A phenylalanine flanked by tyrosines sits in the binding site of the target, a HEPN domain-containing protein from Paenibacillus. A 65-residue minibinder meets the site with two helices. Every structure and binding effect here is computed, and none has been measured.

Target sequence: MRYSEATKLLLKKSEGSFQSAKTDIENQIYDRAVSSLYYSAFQAVTAYMLHKEIRSKSHTQVRSFVNNELIRPGLISIELGKMYNKLMDMRSDADYSDTVTFTKDQVERLFEKVREFNLSIRNII

Starting binder, the first working design: SSDGMWDALEDFIEAIAEASGEDEVSRQAHSALDQLMMRLFRGDEDSDEVREIVRRLRRLIREMQ

Binder loop residue G43 only grazes target H59. Does G43S strengthen the predicted binding?

Result: No, predicted binding gets far weaker, although the serine forms a hydrogen bond to H59. The loop may need a backbone shape that glycine adopts more easily.

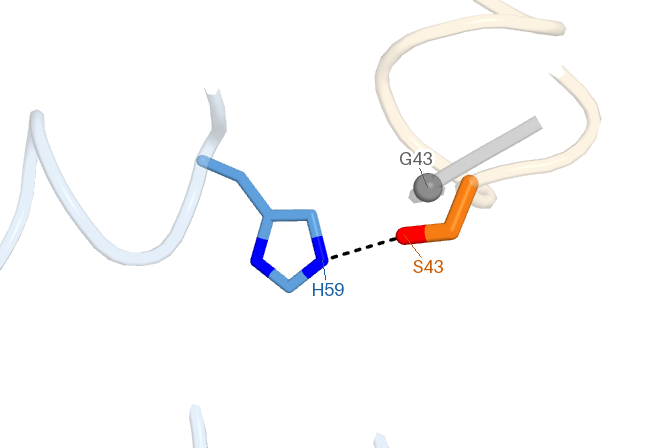
G43S beside target H59, with the old side chain gray, the new one orange and target residues blue. Each close-up shows one of several predicted models, with close polar atoms joined by dashes; the discussion ignores those that don't recur across predictions.

On the binder's first helix, D7 forms a salt bridge with target R55. After D7W, is the binder expected to bind more or less avidly?

Result: Less avidly, the prediction suggests. Tryptophan lies against target R55 and K57 and makes a backbone hydrogen bond with R55, which apparently cannot repay the lost charge pair.

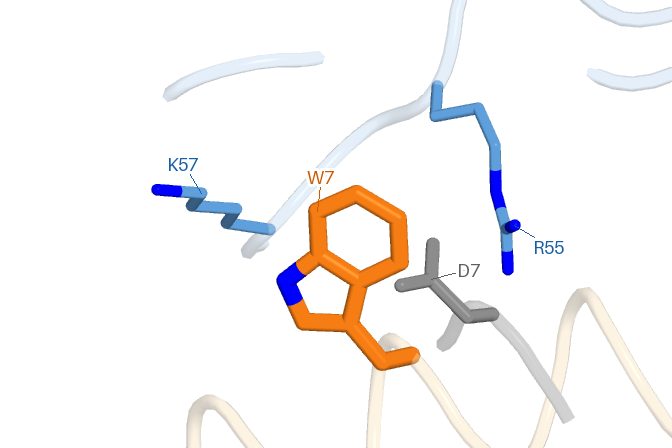
D7W with target R55 and K57.

On the binder's second helix, F41 rests against target Y38, F42, H59, M88 and R91. If we swap in F41Y, does the modelled hold change?

Result: Yes, it is predicted to loosen greatly. Tyrosine trades target Y38, M88 and R91 for Y39 and Q43, hydrogen bonding to Q43. Accommodating the hydroxyl may displace the ring and disturb contacts elsewhere.

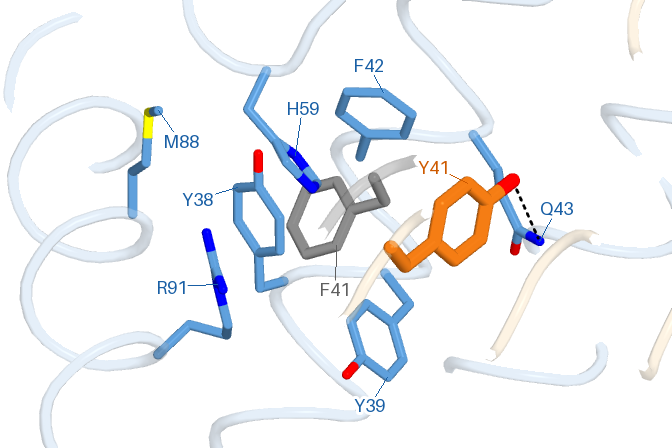
F41Y among target Y38, Y39, F42, Q43, H59, M88 and R91.

Binder D34, on the second helix, makes a salt bridge with target K13 and a backbone hydrogen bond with target Y39. Does D34N strengthen the computed binding?

Result: No, computed binding gets weaker. Asparagine hydrogen bonds to K13 but loses both original interactions, suggesting that the lysine prefers a charged partner.

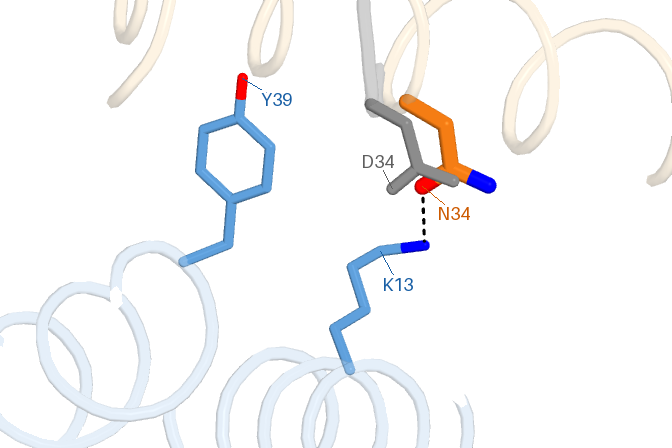
D34N with target K13 and Y39.

Binder A17, on the first helix, nestles against target E5, A6 and L9. After A17V, is predicted binding more or less avid?

Result: Far less avid, as modelled. Valine touches the same residues, but hydrogen bonds from binder H30 and D34 disappear. Its branched side chain may nudge the helices apart.

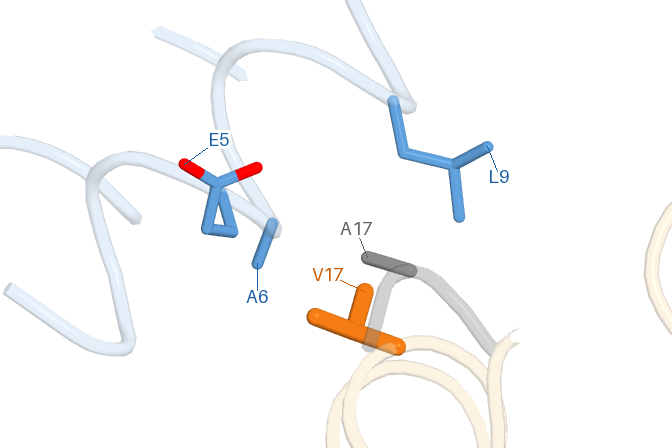
A17V against target E5, A6 and L9.

Binder E14, on the first helix, just brushes target A6. Is the E14N variant predicted to hold on any differently?

Result: Yes, its predicted hold weakens. Asparagine also just brushes A6, so the contacts do not explain the loss.

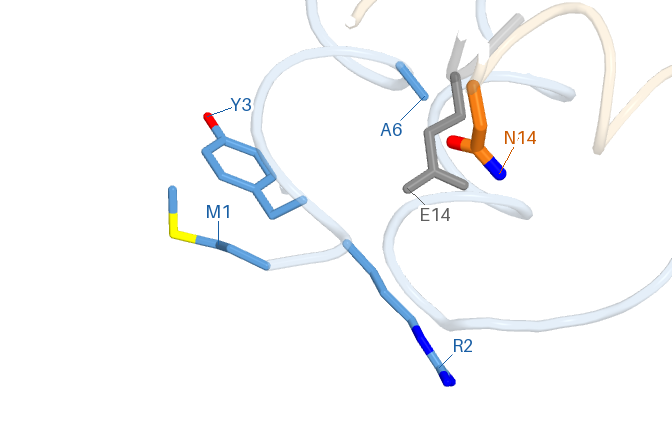
E14N near target M1, R2, Y3 and A6.

E14Q puts a longer amide in place of that same glutamate near target A6. Does it strengthen the predicted binding?

Result: No, predicted binding stays about the same, and E14 is retained. Glutamine reaches target Y3. The charge seems dispensable here, and asparagine may have suffered from suiting helices less well.

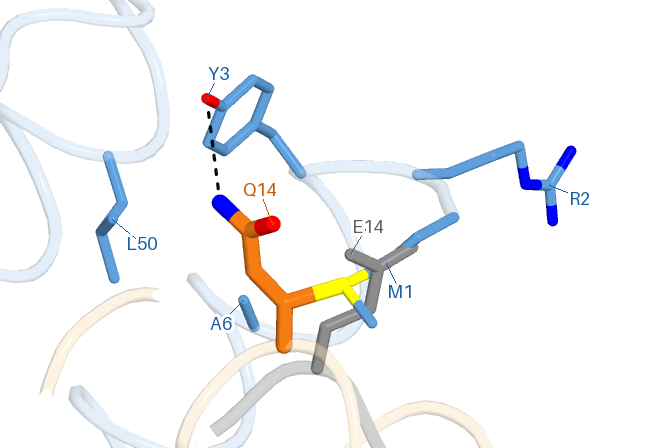
E14Q near target M1, R2, Y3, A6 and L50.

Binder E10, on the first helix, leans on target L50 and R55, forming a salt bridge with the latter. After E10Y, is modelled binding more or less avid?

Result: Far more avid, by prediction, and this variant becomes the working design. Tyrosine covers target T46, L50, R55 and S56 and hydrogen bonds to the S56 backbone. Filling this space between helix and loop probably outweighs the lost salt bridge.

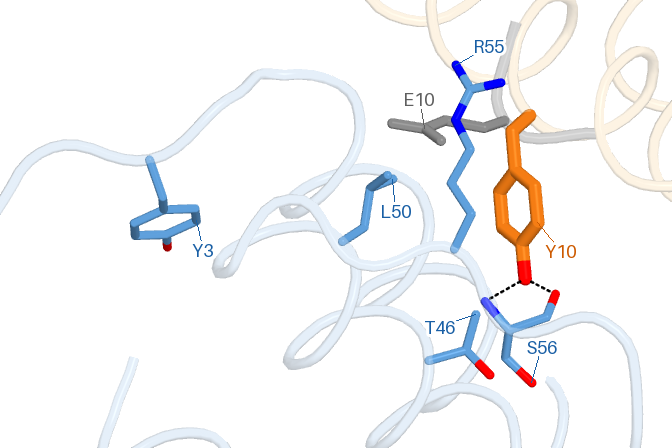
E10Y with target Y3, T46, L50, R55 and S56.

Y10F removes the hydroxyl from the binder's new tyrosine, which bonds to target S56. If we swap it in, does the computed hold differ?

Result: Not really; it is computed to be much as before, and Y10 stays. Phenylalanine keeps the same neighbors without the hydrogen bond, which suggests that the ring supplies most of the benefit.

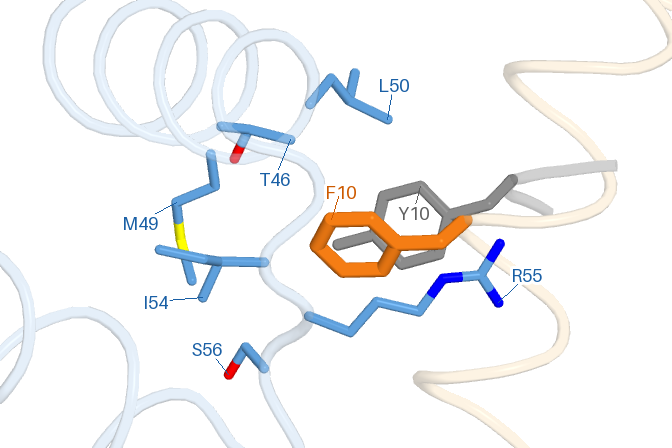
Y10F with target T46, M49, L50, I54, R55 and S56.

In the working design, binder F41 touches target Y38, Y39 and F42 and makes a backbone hydrogen bond with H59. Does F41I strengthen the predicted binding?

Result: No, predicted binding stays about level, and the mutation is set aside. Isoleucine meets the same aromatic residues without the H59 bond, so a ring seems unnecessary here.

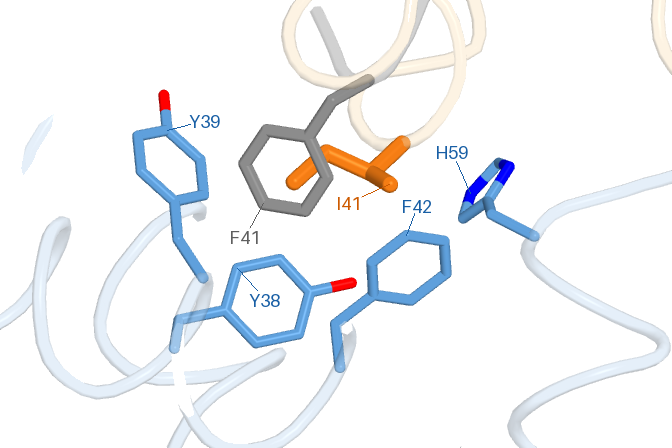
F41I with target Y38, Y39, F42 and H59.

Binder M37, on the second helix, lies against target L10. After M37E, should we expect more or less avid binding?

Result: Far less avid, the prediction indicates. The binder cannot be placed reliably, so its new contacts are unknown. Burying a charge beside a leucine is a plausible cause.

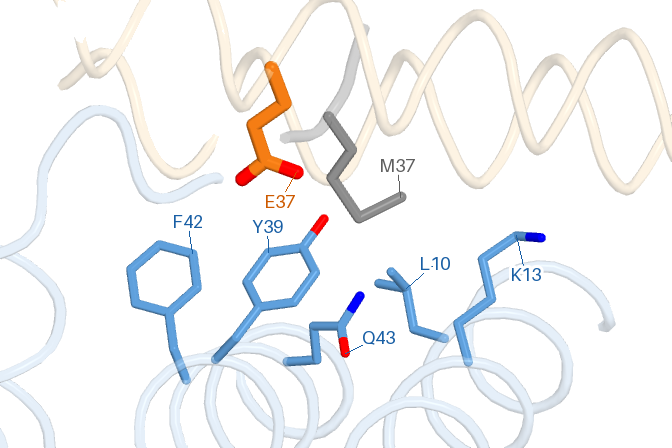
M37E laid onto the working design's pose, near target L10, K13, Y39, F42 and Q43.

Binder D34 still pairs with target K13. If we swap in D34E, does the modelled hold change?

Result: Not really; the modelled hold is about the same, and D34 stays. Glutamate preserves the salt bridge while nearby contacts shift. Together with D34N, this suggests that charge matters more than length.

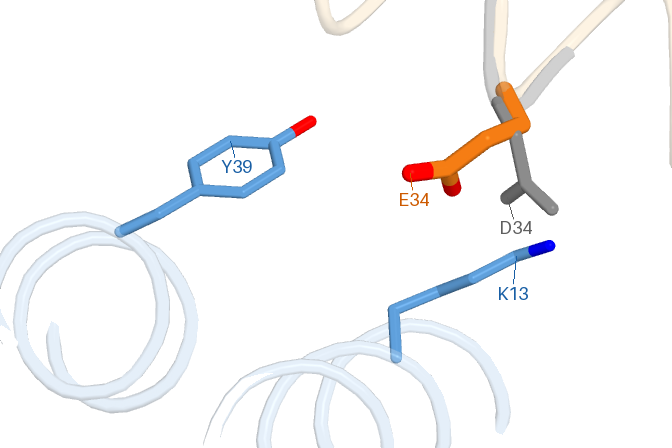
D34E with target K13 and Y39.

F41A removes the binder ring that rests on target Y38, Y39 and F42. Does it strengthen the predicted binding?

Result: Yes, it strengthens predicted binding and joins E10Y in the working design. Alanine keeps those neighbors and makes a backbone hydrogen bond with Y38, while binder W6 gains target S56 and binder R42 settles against target R91. A small side chain may let the binder seat more closely.

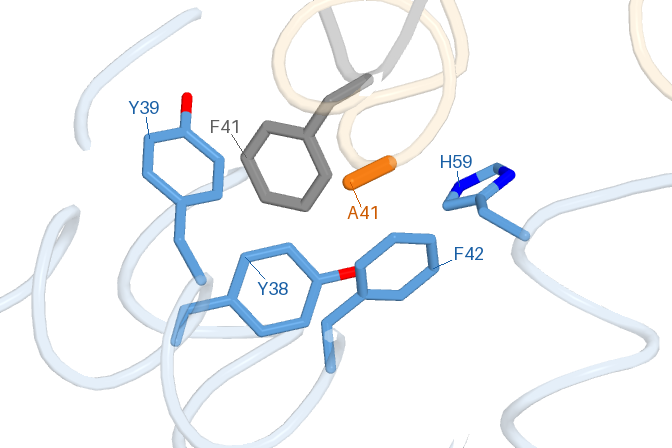
F41A with target Y38, Y39, F42 and H59.

Binder M38, on the second helix, touches target Y39. After M38Q, is computed binding more or less avid?

Result: Apparently neither; computed binding looks unchanged, and M38 is kept. Glutamine also rests on Y39, so this spot seems to tolerate a polar side chain of similar length.

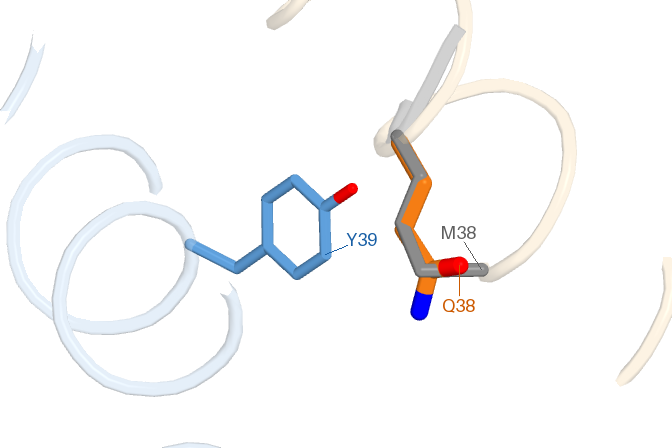
M38Q beside target Y39.

Binder W6, on the first helix, spreads across target F42, S56, K57, S58, H59 and V62. Is the W6T variant expected to hold on any differently?

Result: Yes, it is predicted to hold far less well. Threonine touches only S56 and K57, with a hydrogen bond to the K57 backbone. That probably cannot replace the broad surface of tryptophan.

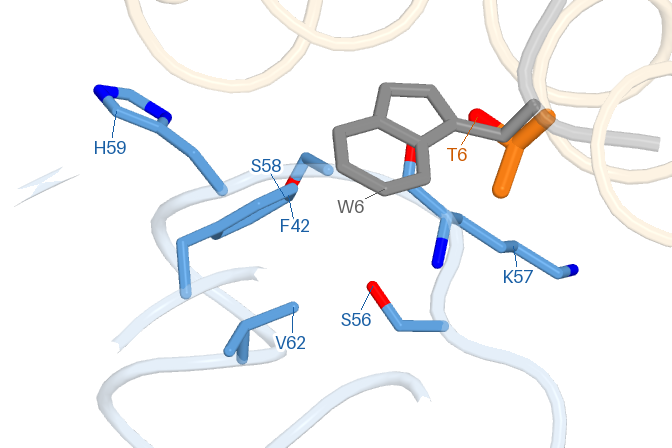
W6T with target F42, S56, K57, S58, H59 and V62.

Binder L40, on the second helix, scarcely reaches target H59. Does L40R strengthen the predicted binding?

Result: No, predicted binding gets far weaker, and no dependable placement emerges to show why. A long, charged side chain might disrupt the binder's own packing or crowd the interface.

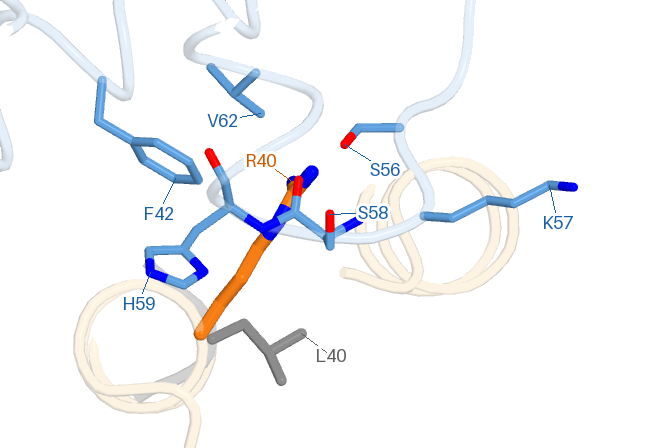
L40R laid onto the working design's pose, near target F42, S56, K57, S58, H59 and V62.

The best design overall carries E10Y and F41A. Its interface is modelled with confidence, and it is predicted to bind far better than the start.

Final sequence: SSDGMWDALYDFIEAIAEASGEDEVSRQAHSALDQLMMRLARGDEDSDEVREIVRRLRRLIREMQ

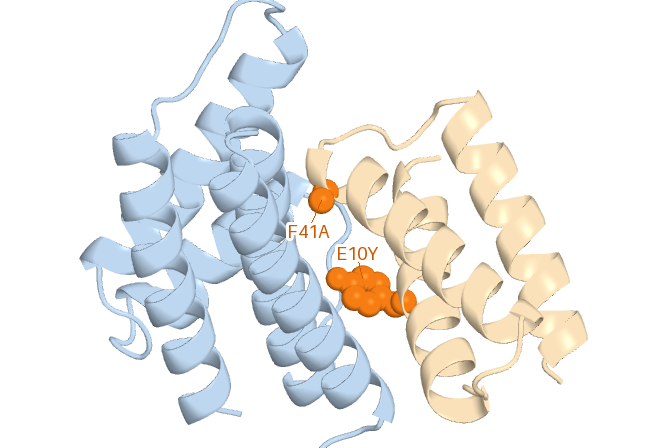
The final complex, with the target pale blue, the binder pale orange and the side chains changed by E10Y and F41A as orange spheres.

For this target, the predictions favor large aromatic side chains on the binder's first helix: tryptophan at 6, against target F42 and the nearby loop, and tyrosine or phenylalanine at 10, against target L50 and R55. They favor alanine at binder positions 17 and 41, where space seems limited, and nonpolar methionine at 37, facing target L10. Acidic side chains suit the target's positive charges, with aspartate at binder position 7 for R55 and either acid at 34 for K13. Binder positions 14 and 38 tolerate glutamine.

The predictions argue against shrinking binder W6, enlarging A17 or removing the charge at 7 or 34. They also disfavor asparagine at 14, glutamate at 37, arginine at 40, tyrosine at 41 and serine in place of the loop glycine at 43.